# An antibody Fv against a putative Se/S carrier protein-like domain

## The starting design and how it sits

The starting design is an antibody Fv, a pair of heavy and light variable domains. Its target is a putative Se/S carrier protein-like domain-containing protein from Eubacteriales.

Target sequence: MERNYMIITFSSTHQAIHFERLLLGRFAIEMIPTPRDITASCGLSLKFEKEDLSSILDALKAEDLSGKQLYEYIEEKQIRKMITIGWEDAYATKA

Starting design: VH: EVQLQQSGPELEKPGASVKISCKASGYTFDWVIMNWVKQSNGKSLEWIGNILDEVDYTSYNQKFKGRATLTVDKSSSTAYMQLKSLTSEDSAVYYCARSYLGANPFYYWGQGTTLTVSS VL: DIQMTQSPASLSASVGETVTITCRASKNIFNKLAWYQQKQGKSPQLLVYNAKNLEEGVPSRFSGSGSGTQFSLKINSLQPEDFGSYYCQHLGFTDITFGGGTKLEIK

Folding the sequences together gives this model.
């Protein structure tokens, strides 16, 4: 069974906490250690289910996205694929 | 097995400061959070704050911000909670409690430290 | 901030009875709720996490249920060792709150 989840990485802990507080109580999010296959300045990342991506993008539309990066992880059995997603592409696909 | 051993009871005057220690023993894990909890009158539990040393991050309940300070000495595996400007309302039992990063429960609790603040 | 409203504040029951303690969150917390038991003079101990998962060693007469904003802890066929205080807690990173507690006393 394929499982898709999203990760946002940050350039600072402050940014990670800000996004976590913005989304808390609205979406099922989890603060996790930044995956080792991602190079980022901050060791904290936000994880959420792909099904929430469109609604989370709506919640983030007024935010500064500089220094932040969006990834999709596709896990199938024991194989994990990571896809870097540009913010412009994410918002364009949403429409 | 993780065990959390707290410092002994404290008796203080209003306006003083106190520093309570919490020494961890057992397995060492990455990405662990030390939380601090106040229990008043043997009833209500209040989260004071936590510390995640891996990213030099502390978080505080707004009620305690400016009065509580959380630190860690990694060389001795000891966390500390300092509370200043004490009043009689700070008389309580204080716990350290350990969780893993993420939305995880407090799996291990210290035995508690009784603080009494009286004139 | 997320607030946890726990009820009842106290409850008297006899051995063998079934009791239910409830906890309400002021915002959607999904399944991110834990229950703790605290016996007189002891530290709290984890019973349930993620609303429904029993911690290892917890008797099956305990069960957690709920999601979103409404949660319950049910204790079937109360035993003498079950009397004490119970607390719910929102499972979060920086916004952690406890319910006011429920003291469960022998009738």
């Amino acid at each position: 069974m394929e499982r898709n989840y999203m990760i946002i990485t940050f350039s600072s802990t402050h940014q990670a906490i800000h996004f976590e507080r913005l989304l808390l109580g609205r979406f099922a999010i989890e603060m996790i250690p930044t995956p080792r296959d991602i190079t980022a300045s901050c060791g904290l990342s936000l994880k959420f289910e792909k099904e929430d991506l469109s609604s989370i993008l709506d919640a983030l539309k007024a935010e500064d996205l500089s220094g932040k990066q969006l990834y999709e992880y596709i896990e199938e059995k024991q194989i994990r694929k990571m896809i870097t997603i540009g913010w412009e592409d994410a918002y364009a696909t949403k429409a | 097995e993780v065990q959390l051993q707290q410092s002994g009871p404290e008796l203080e005057k209003p306006g003083a400061s106190v520093k309570i220690s919490c020494k961890a023993s057992g397995y060492t894990f990455d990405w662990v959070i030390m939380n601090w909890v106040k229990q008043s009158n043997g009833k209500s539990l209040e989260w004071i704050g936590n510390i995640l040393d891996e990213v030099d991050y502390t978080s505080y309940n707004q009620k305690f911000k400016g009065r509580a300070t959380l630190t860690v000495d990694k060389s001795s595996s000891t966390a500390y909670m300092q509370l200043k400007s004490l009043t009689s309302e700070d008389s309580a039992v204080y716990y350290c409690a350990r969780s893993y990063l993420g939305a995880n429960p407090f799996y291990y609790w210290g035995q508690g430290t009784t603080l009494t603040v009286s004139s | 901030d997320i607030q946890m409203t726990q009820s009842p504040a106290s409850l008297s029951a006899s051995v063998g009875e079934t009791v239910t303690i409830t906890c309400r969150a002021s915002k959607n917390i999904f399944n991110k709720l834990a229950w703790y038991q605290q016996k007189q003079g002891k530290s709290p101990q984890l019973l349930v996490y993620n609303a429904k998962n029993l911690e290892e060693g917890v008797p099956s007469r305990f069960s957690g249920s709920g999601s979103g904003t409404q949660f319950s802890l049910k204790i079937n066929s109360l035993q003498p060792e079950d009397f004490g205080s119970y607390y719910c807690q929102h499972l979060g990173f920086t916004d952690i709150t406890f319910g006011g507690g429920t003291k469960l006393e022998i009738k």

Every structure and binding outcome here is computed, and none is measured. Residues are numbered sequentially along each chain, without an antibody numbering scheme. Those marked heavy or light belong to the binder.

The Fv covers a helix, a loop and neighboring strands. On the target's helix, heavy Tyr57 lies against Thr13 and Ile17, while light Thr94 hydrogen-bonds to Glu20 and Arg21. Light Phe93 reaches from the target's Ile17 to its strand residues Met31 and Leu44.

On the target's strands, heavy Leu101 meets Ile32, Pro33 and Leu44, heavy Val55 also touches Leu44, and heavy Trp31 covers Pro33 and nearby Gly43. On the target's loop, light Phe30 rests against Arg26, Phe27 and Ala28, while light Ile2 and Asp95 touch Leu24.

## The edge of heavy CDR3

The binder bearing heavy Ala103→Asp is predicted to stick to the target better than the starting design. Alanine has no steady contact, and aspartate only grazes the target's Glu30, another acid. Light Ile2 loses the target's Leu24, and light Phe93 loses its Leu44. These contacts do not explain the gain. Heavy Asp103 is carried forward.

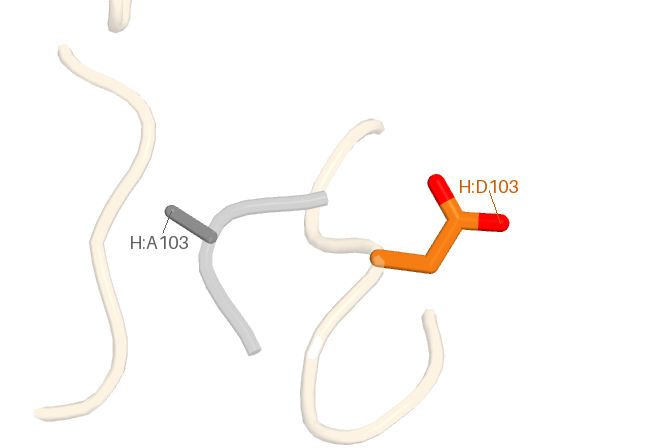
Heavy Ala103→Asp, with the old binder laid onto the new pose, the old side chain gray and the new one orange; target residues, blue elsewhere, are too distant to be drawn. Here and below, any dashes link polar atoms that lie close in one sampled model; some don't hold up in repeat predictions, and the text doesn't count them.

## Side chains facing the helix and loop

The pair heavy Tyr57→Asn and light Phe93→Val is predicted to be very unfavorable for binding compared with the best design so far. The tyrosine covers the target's Thr13 and Ile17, and the phenylalanine its Ile17, Glu20 and Met31. With both rings gone, the mutant cannot be placed reliably. Lost packing around Ile17 is a plausible cause, but the two substitutions cannot be separated.

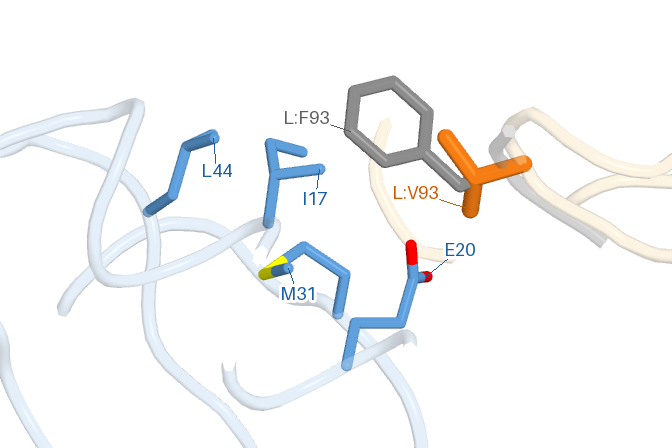
Light Phe93→Val, laid onto the earlier design's pose, with target Ile17, Glu20, Met31 and Leu44.

Introducing heavy Leu52→Tyr and light Phe30→Trp lowers the predicted affinity. In CDR2, the tyrosine settles against the target's Leu44, which leucine only brushes. In CDR1, tryptophan keeps the phenylalanine's loop contacts and adds the target's Gly25. Light Thr94 also gains the target's Ile17.

However, heavy Trp31 leaves the target's Gly43, and heavy Gly102 loses a backbone-to-backbone hydrogen bond with its Met31. The added bulk may shift the Fv off the strand, though either substitution could be responsible.

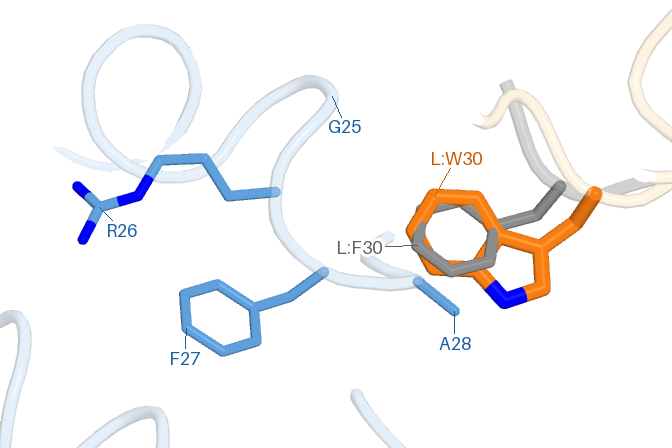
Light Phe30→Trp with target Gly25, Arg26, Phe27 and Ala28.

Once light Phe30→Leu is made alone, the binder is expected to grip far more loosely than the best design so far. The ring's contacts with the target's Arg26, Phe27 and Ala28 give way to an uncertain binding mode. Leucine is still hydrophobic, so the result suggests that this loop needs the broad, flat face of a ring.

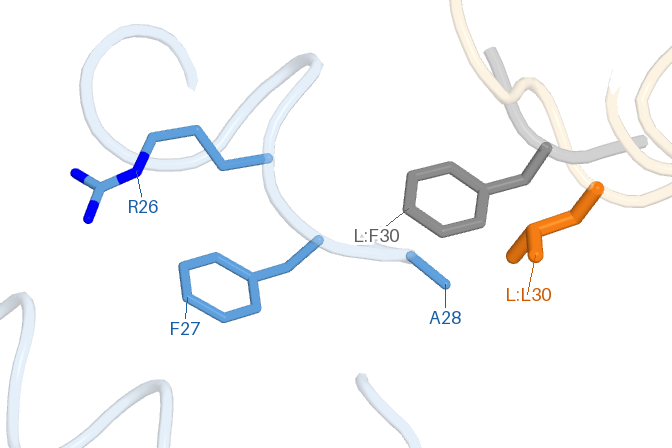
Light Phe30→Leu with target Arg26, Phe27 and Ala28.

Relative to the best design so far, heavy Tyr57→Arg seems to strongly disfavor complex formation in the prediction. Tyrosine in this CDR2 position covers the target's Thr13 and Ile17, whereas the arginine mutant finds no dependable placement. A flexible, charged side chain is probably a poor partner for this largely nonpolar patch.

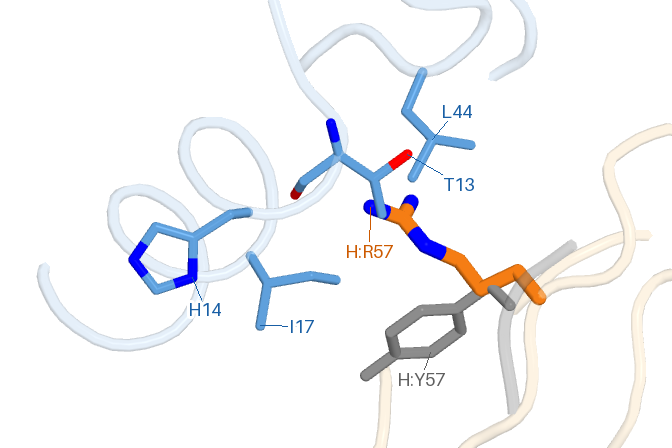
Heavy Tyr57→Arg, laid onto the earlier design's pose, with target Thr13, His14, Ile17 and Leu44.

The light Phe93→Trp mutant is predicted to be affinity-preserving. In this CDR3 position, tryptophan keeps the target's Ile17 and Met31, reaches Leu44, and hydrogen-bonds to Glu20, which phenylalanine simply lies against. Meanwhile light Thr94 loses its own bond to Glu20, and light Asp95 leaves the target's Leu24. Gains and losses appear to cancel, and phenylalanine stays.

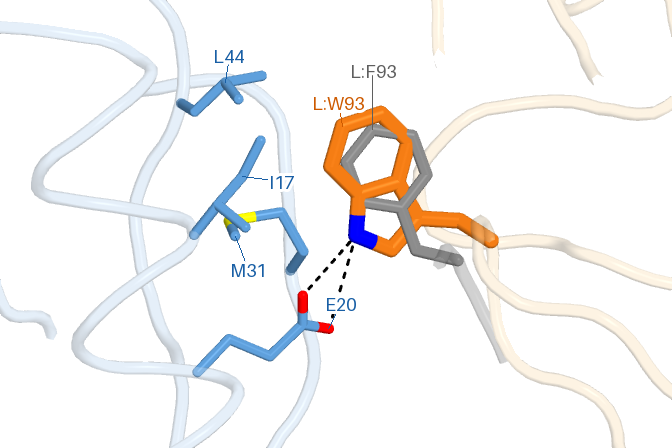
Light Phe93→Trp with target Ile17, Glu20, Met31 and Leu44.

The binder bearing light Phe93→Asn and Thr94→Lys is predicted to stick far worse than the best design so far, and no clear arrangement of the complex emerges. Asparagine offers little to the target's nonpolar Ile17 and Met31. Lysine replaces a short hydroxyl partner for the target's Glu20 with a long positive side chain near its Arg21. Either change could do the harm.

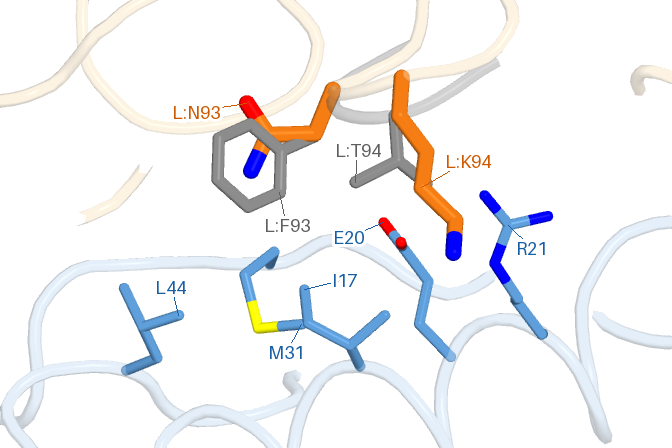
Light Phe93→Asn and Thr94→Lys, laid onto the earlier design's pose, with target Ile17, Glu20, Arg21, Met31 and Leu44.

## Heavy CDR3 on the strand, and light CDR1 on the loop

Heavy Leu101→Val together with light Phe30→Leu is computed to be very unfavorable for binding. Heavy Leu101 lies along the target's Met31, Ile32 and Pro33, and the shorter valine might not reach as far. The mutant's placement is unresolved, but light Leu30 has that effect by itself, so little can be learned about valine.

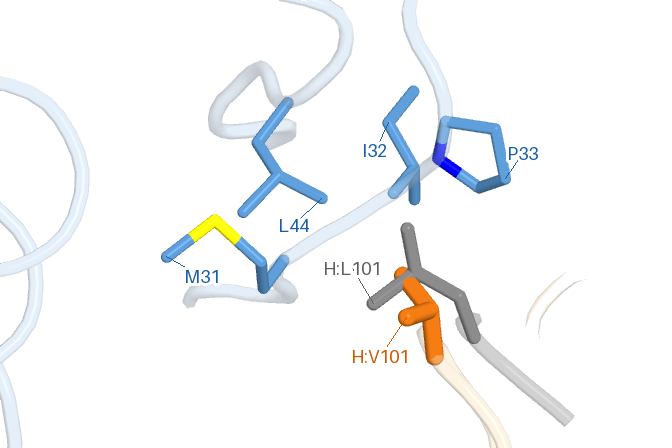
Heavy Leu101→Val with target Met31, Ile32, Pro33 and Leu44.

Introducing heavy Leu101→Gly alone sharply lowers the predicted affinity. The side chain that covers the target's Met31, Ile32 and Pro33 disappears, and the Fv no longer docks convincingly. Glycine presumably leaves this hydrophobic surface uncovered, and may also make the CDR more flexible.

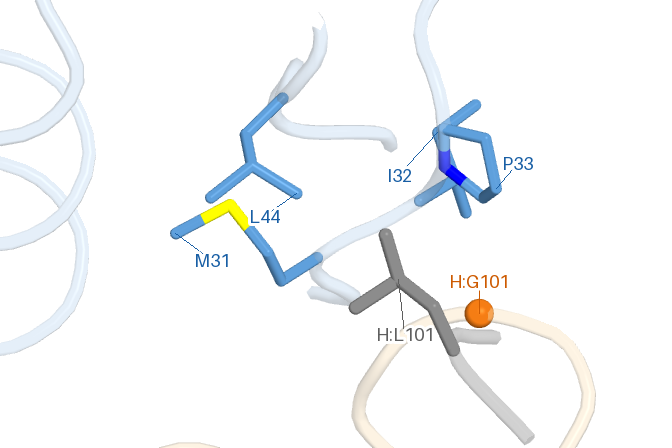
Heavy Leu101→Gly with target Met31, Ile32, Pro33 and Leu44.

Once heavy Leu101→Gln and light Asn28→Arg are made, the modelled grip is far looser than that of the best design so far. Glutamine brings a polar amide to leucine's nonpolar site. Arginine replaces an asparagine that only skims the target's Gly25, and adds positive charge near its Arg26. With two changes and no trustworthy structure, the cause remains open.

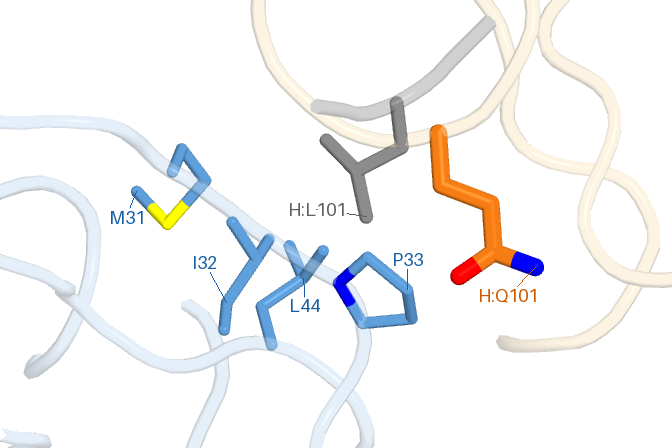
Heavy Leu101→Gln with target Met31, Ile32, Pro33 and Leu44.

Relative to the best design so far, heavy Leu101→Phe is predicted to strongly disfavor complex formation. The ring is hydrophobic, yet no well-defined contact replaces leucine's fit against the target's Met31, Ile32 and Pro33. Taken with the glycine mutant, this suggests that the site selects for size and shape as well as hydrophobicity.

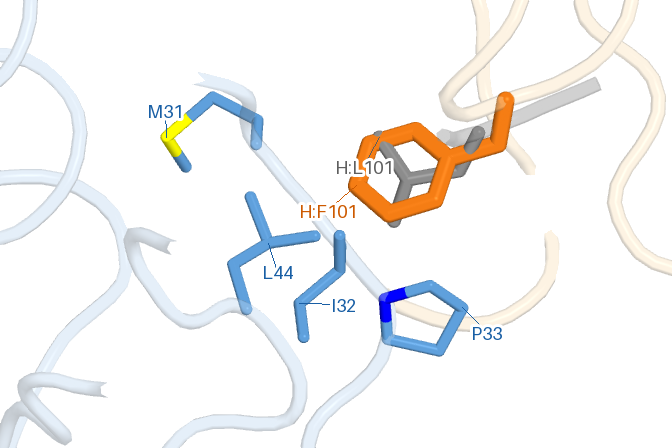
Heavy Leu101→Phe with target Met31, Ile32, Pro33 and Leu44.

The mutant with heavy Pro105→Ala and light Phe30→Ile comes out as strongly affinity-lowering in the prediction, and its position on the target is uncertain. The proline makes no steady contact, though it may stiffen heavy CDR3. Isoleucine removes the ring from the target's Arg26, Phe27 and Ala28. The result is consistent with the leucine mutant at that position, but alanine may contribute too.

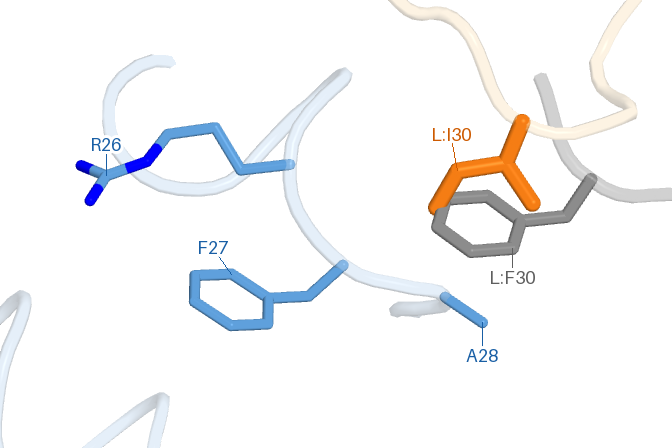
Light Phe30→Ile with target Arg26, Phe27 and Ala28.

## Heavy CDR2 and light CDR3 around the helix

The binder bearing heavy Tyr57→Leu is predicted to stick about as well as the best design so far. Leucine keeps the target's Ile17 and gives up Thr13, which heavy Val55 picks up. Given the arginine result, this position seems to need nonpolar packing, which need not come from a ring. Tyrosine is retained.

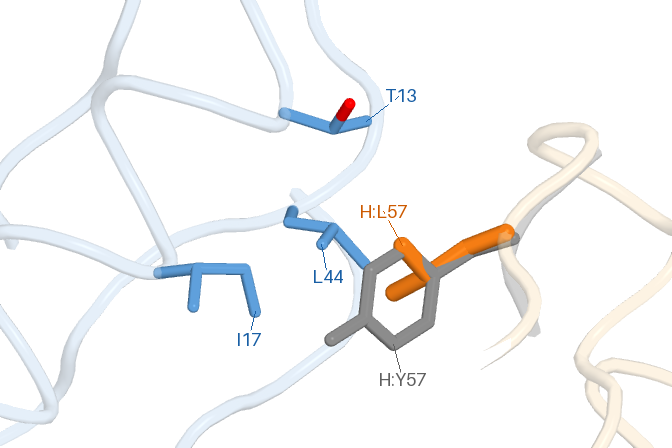
Heavy Tyr57→Leu with target Thr13, Ile17 and Leu44.

Light Thr94→Ser is predicted to be favorable for binding. In the best design so far, threonine hydrogen-bonds to the target's Glu20. Serine bonds to both Glu20 and Arg21, through its backbone as well as its side chain. Dropping a methyl group while keeping the hydroxyl may let CDR3 sit closer to the helix.

Elsewhere, heavy Val55 gains the target's Gly43, light Ile2 regains its Leu24 and light Phe93 regains its Leu44, while heavy Tyr57 loses its Thr13. Light Ser94 is carried forward.

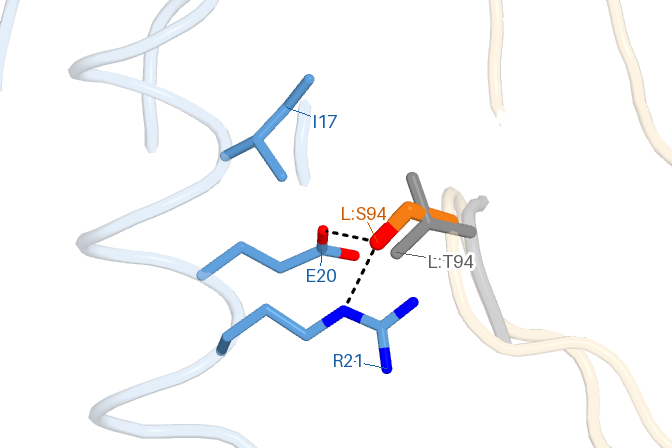
Light Thr94→Ser with target Ile17, Glu20 and Arg21.

Introducing heavy Val55→Glu and light Gly92→Ser raises the predicted affinity. Valine touches the target's Thr13, Gly43 and Leu44. Glutamate gives up Thr13, keeps Leu44 and hydrogen-bonds to the backbone of Gly43, a natural role for a carboxylate beside an exposed loop.

Serine rests against the target's Leu24, where glycine has no steady contact, and light Phe93 trades packing on the target's Glu20 for a hydrogen bond from its own backbone. Neither substitution can be credited alone, and both are carried forward.

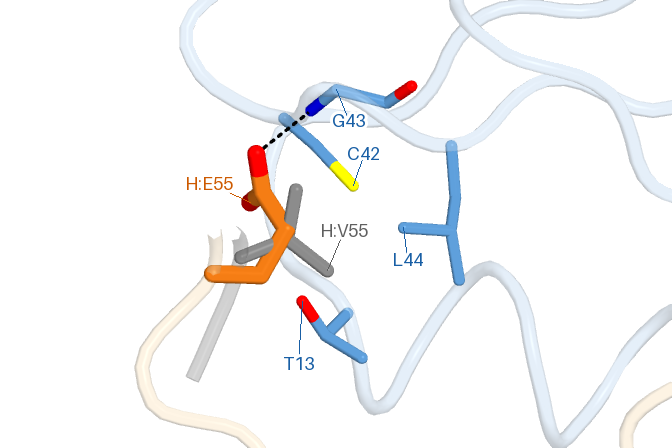
Heavy Val55→Glu with target Thr13, Cys42, Gly43 and Leu44.

Once light Ser92→Pro is made, the binder is expected to grip far more loosely than the best design so far. Proline still touches the target's Leu24, and light His90 now joins it, so the contacts do not account for the drop. Proline restricts the backbone and lacks an amide hydrogen, which might strain the stretch that presents light Phe93 and Ser94. Serine stays.

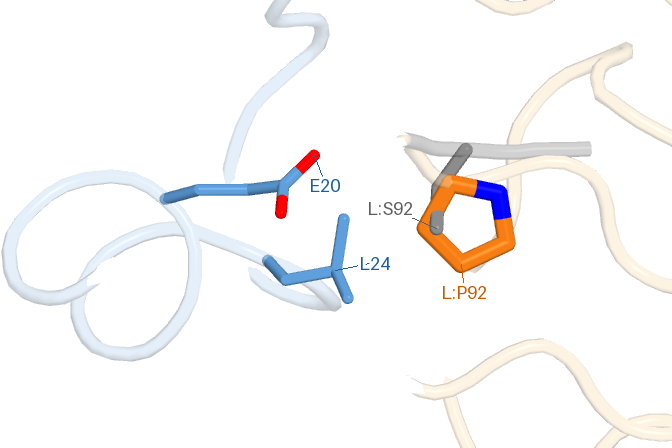
Light Ser92→Pro with target Glu20 and Leu24.

## What this target wants from a binder

The best design overall carries heavy Val55→Glu and Ala103→Asp with light Gly92→Ser and Thr94→Ser. It is predicted to bind far better than the starting design, and its interface is modelled with confidence.

Final design: VH: EVQLQQSGPELEKPGASVKISCKASGYTFDWVIMNWVKQSNGKSLEWIGNILDEEDYTSYNQKFKGRATLTVDKSSSTAYMQLKSLTSEDSAVYYCARSYLGDNPFYYWGQGTTLTVSS VL: DIQMTQSPASLSASVGETVTITCRASKNIFNKLAWYQQKQGKSPQLLVYNAKNLEEGVPSRFSGSGSGTQFSLKINSLQPEDFGSYYCQHLSFSDITFGGGTKLEIK

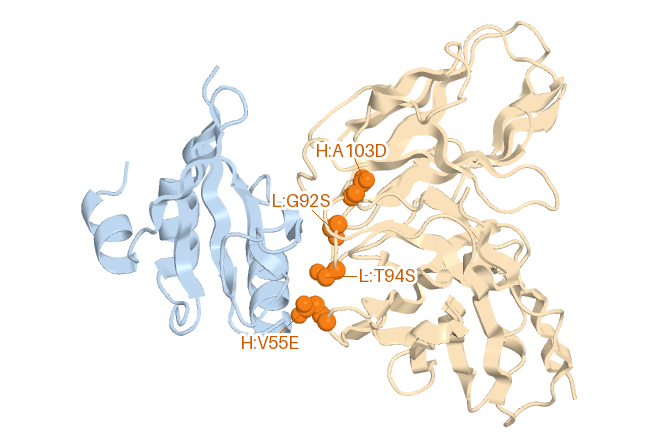
The whole final complex, with the target pale blue, the binder pale orange and the side chains that differ from the start as orange spheres.

The predictions favor a set of well-fitted hydrophobic anchors. Leucine at heavy 101 covers the target's Met31, Ile32, Pro33 and Leu44, and phenylalanine at light 30 covers its Arg26, Phe27 and Ala28. The target's Ile17 takes phenylalanine or tryptophan at light 93, and tyrosine or leucine at heavy 57. Heavy Trp31 stays against the target's Pro33 and Gly43, though no mutant tests it.

Around these anchors, the predictions favor polar contacts, most clearly the small hydroxyl of light Ser94 facing the target's Glu20 and Arg21. Heavy Glu55 and light Ser92 are favored as a pair, and heavy Asp103 for reasons that remain unclear. The final model also holds heavy Gly102's backbone bond to the target's Met31 and a salt bridge from light Lys32 to its Glu30.

The predictions argue against glycine or phenylalanine at heavy 101, leucine at light 30, arginine at heavy 57 and proline at light 92. They also discourage, with less certainty about the cause, small side chains at light 93 and added bulk at heavy 52 and light 30 together.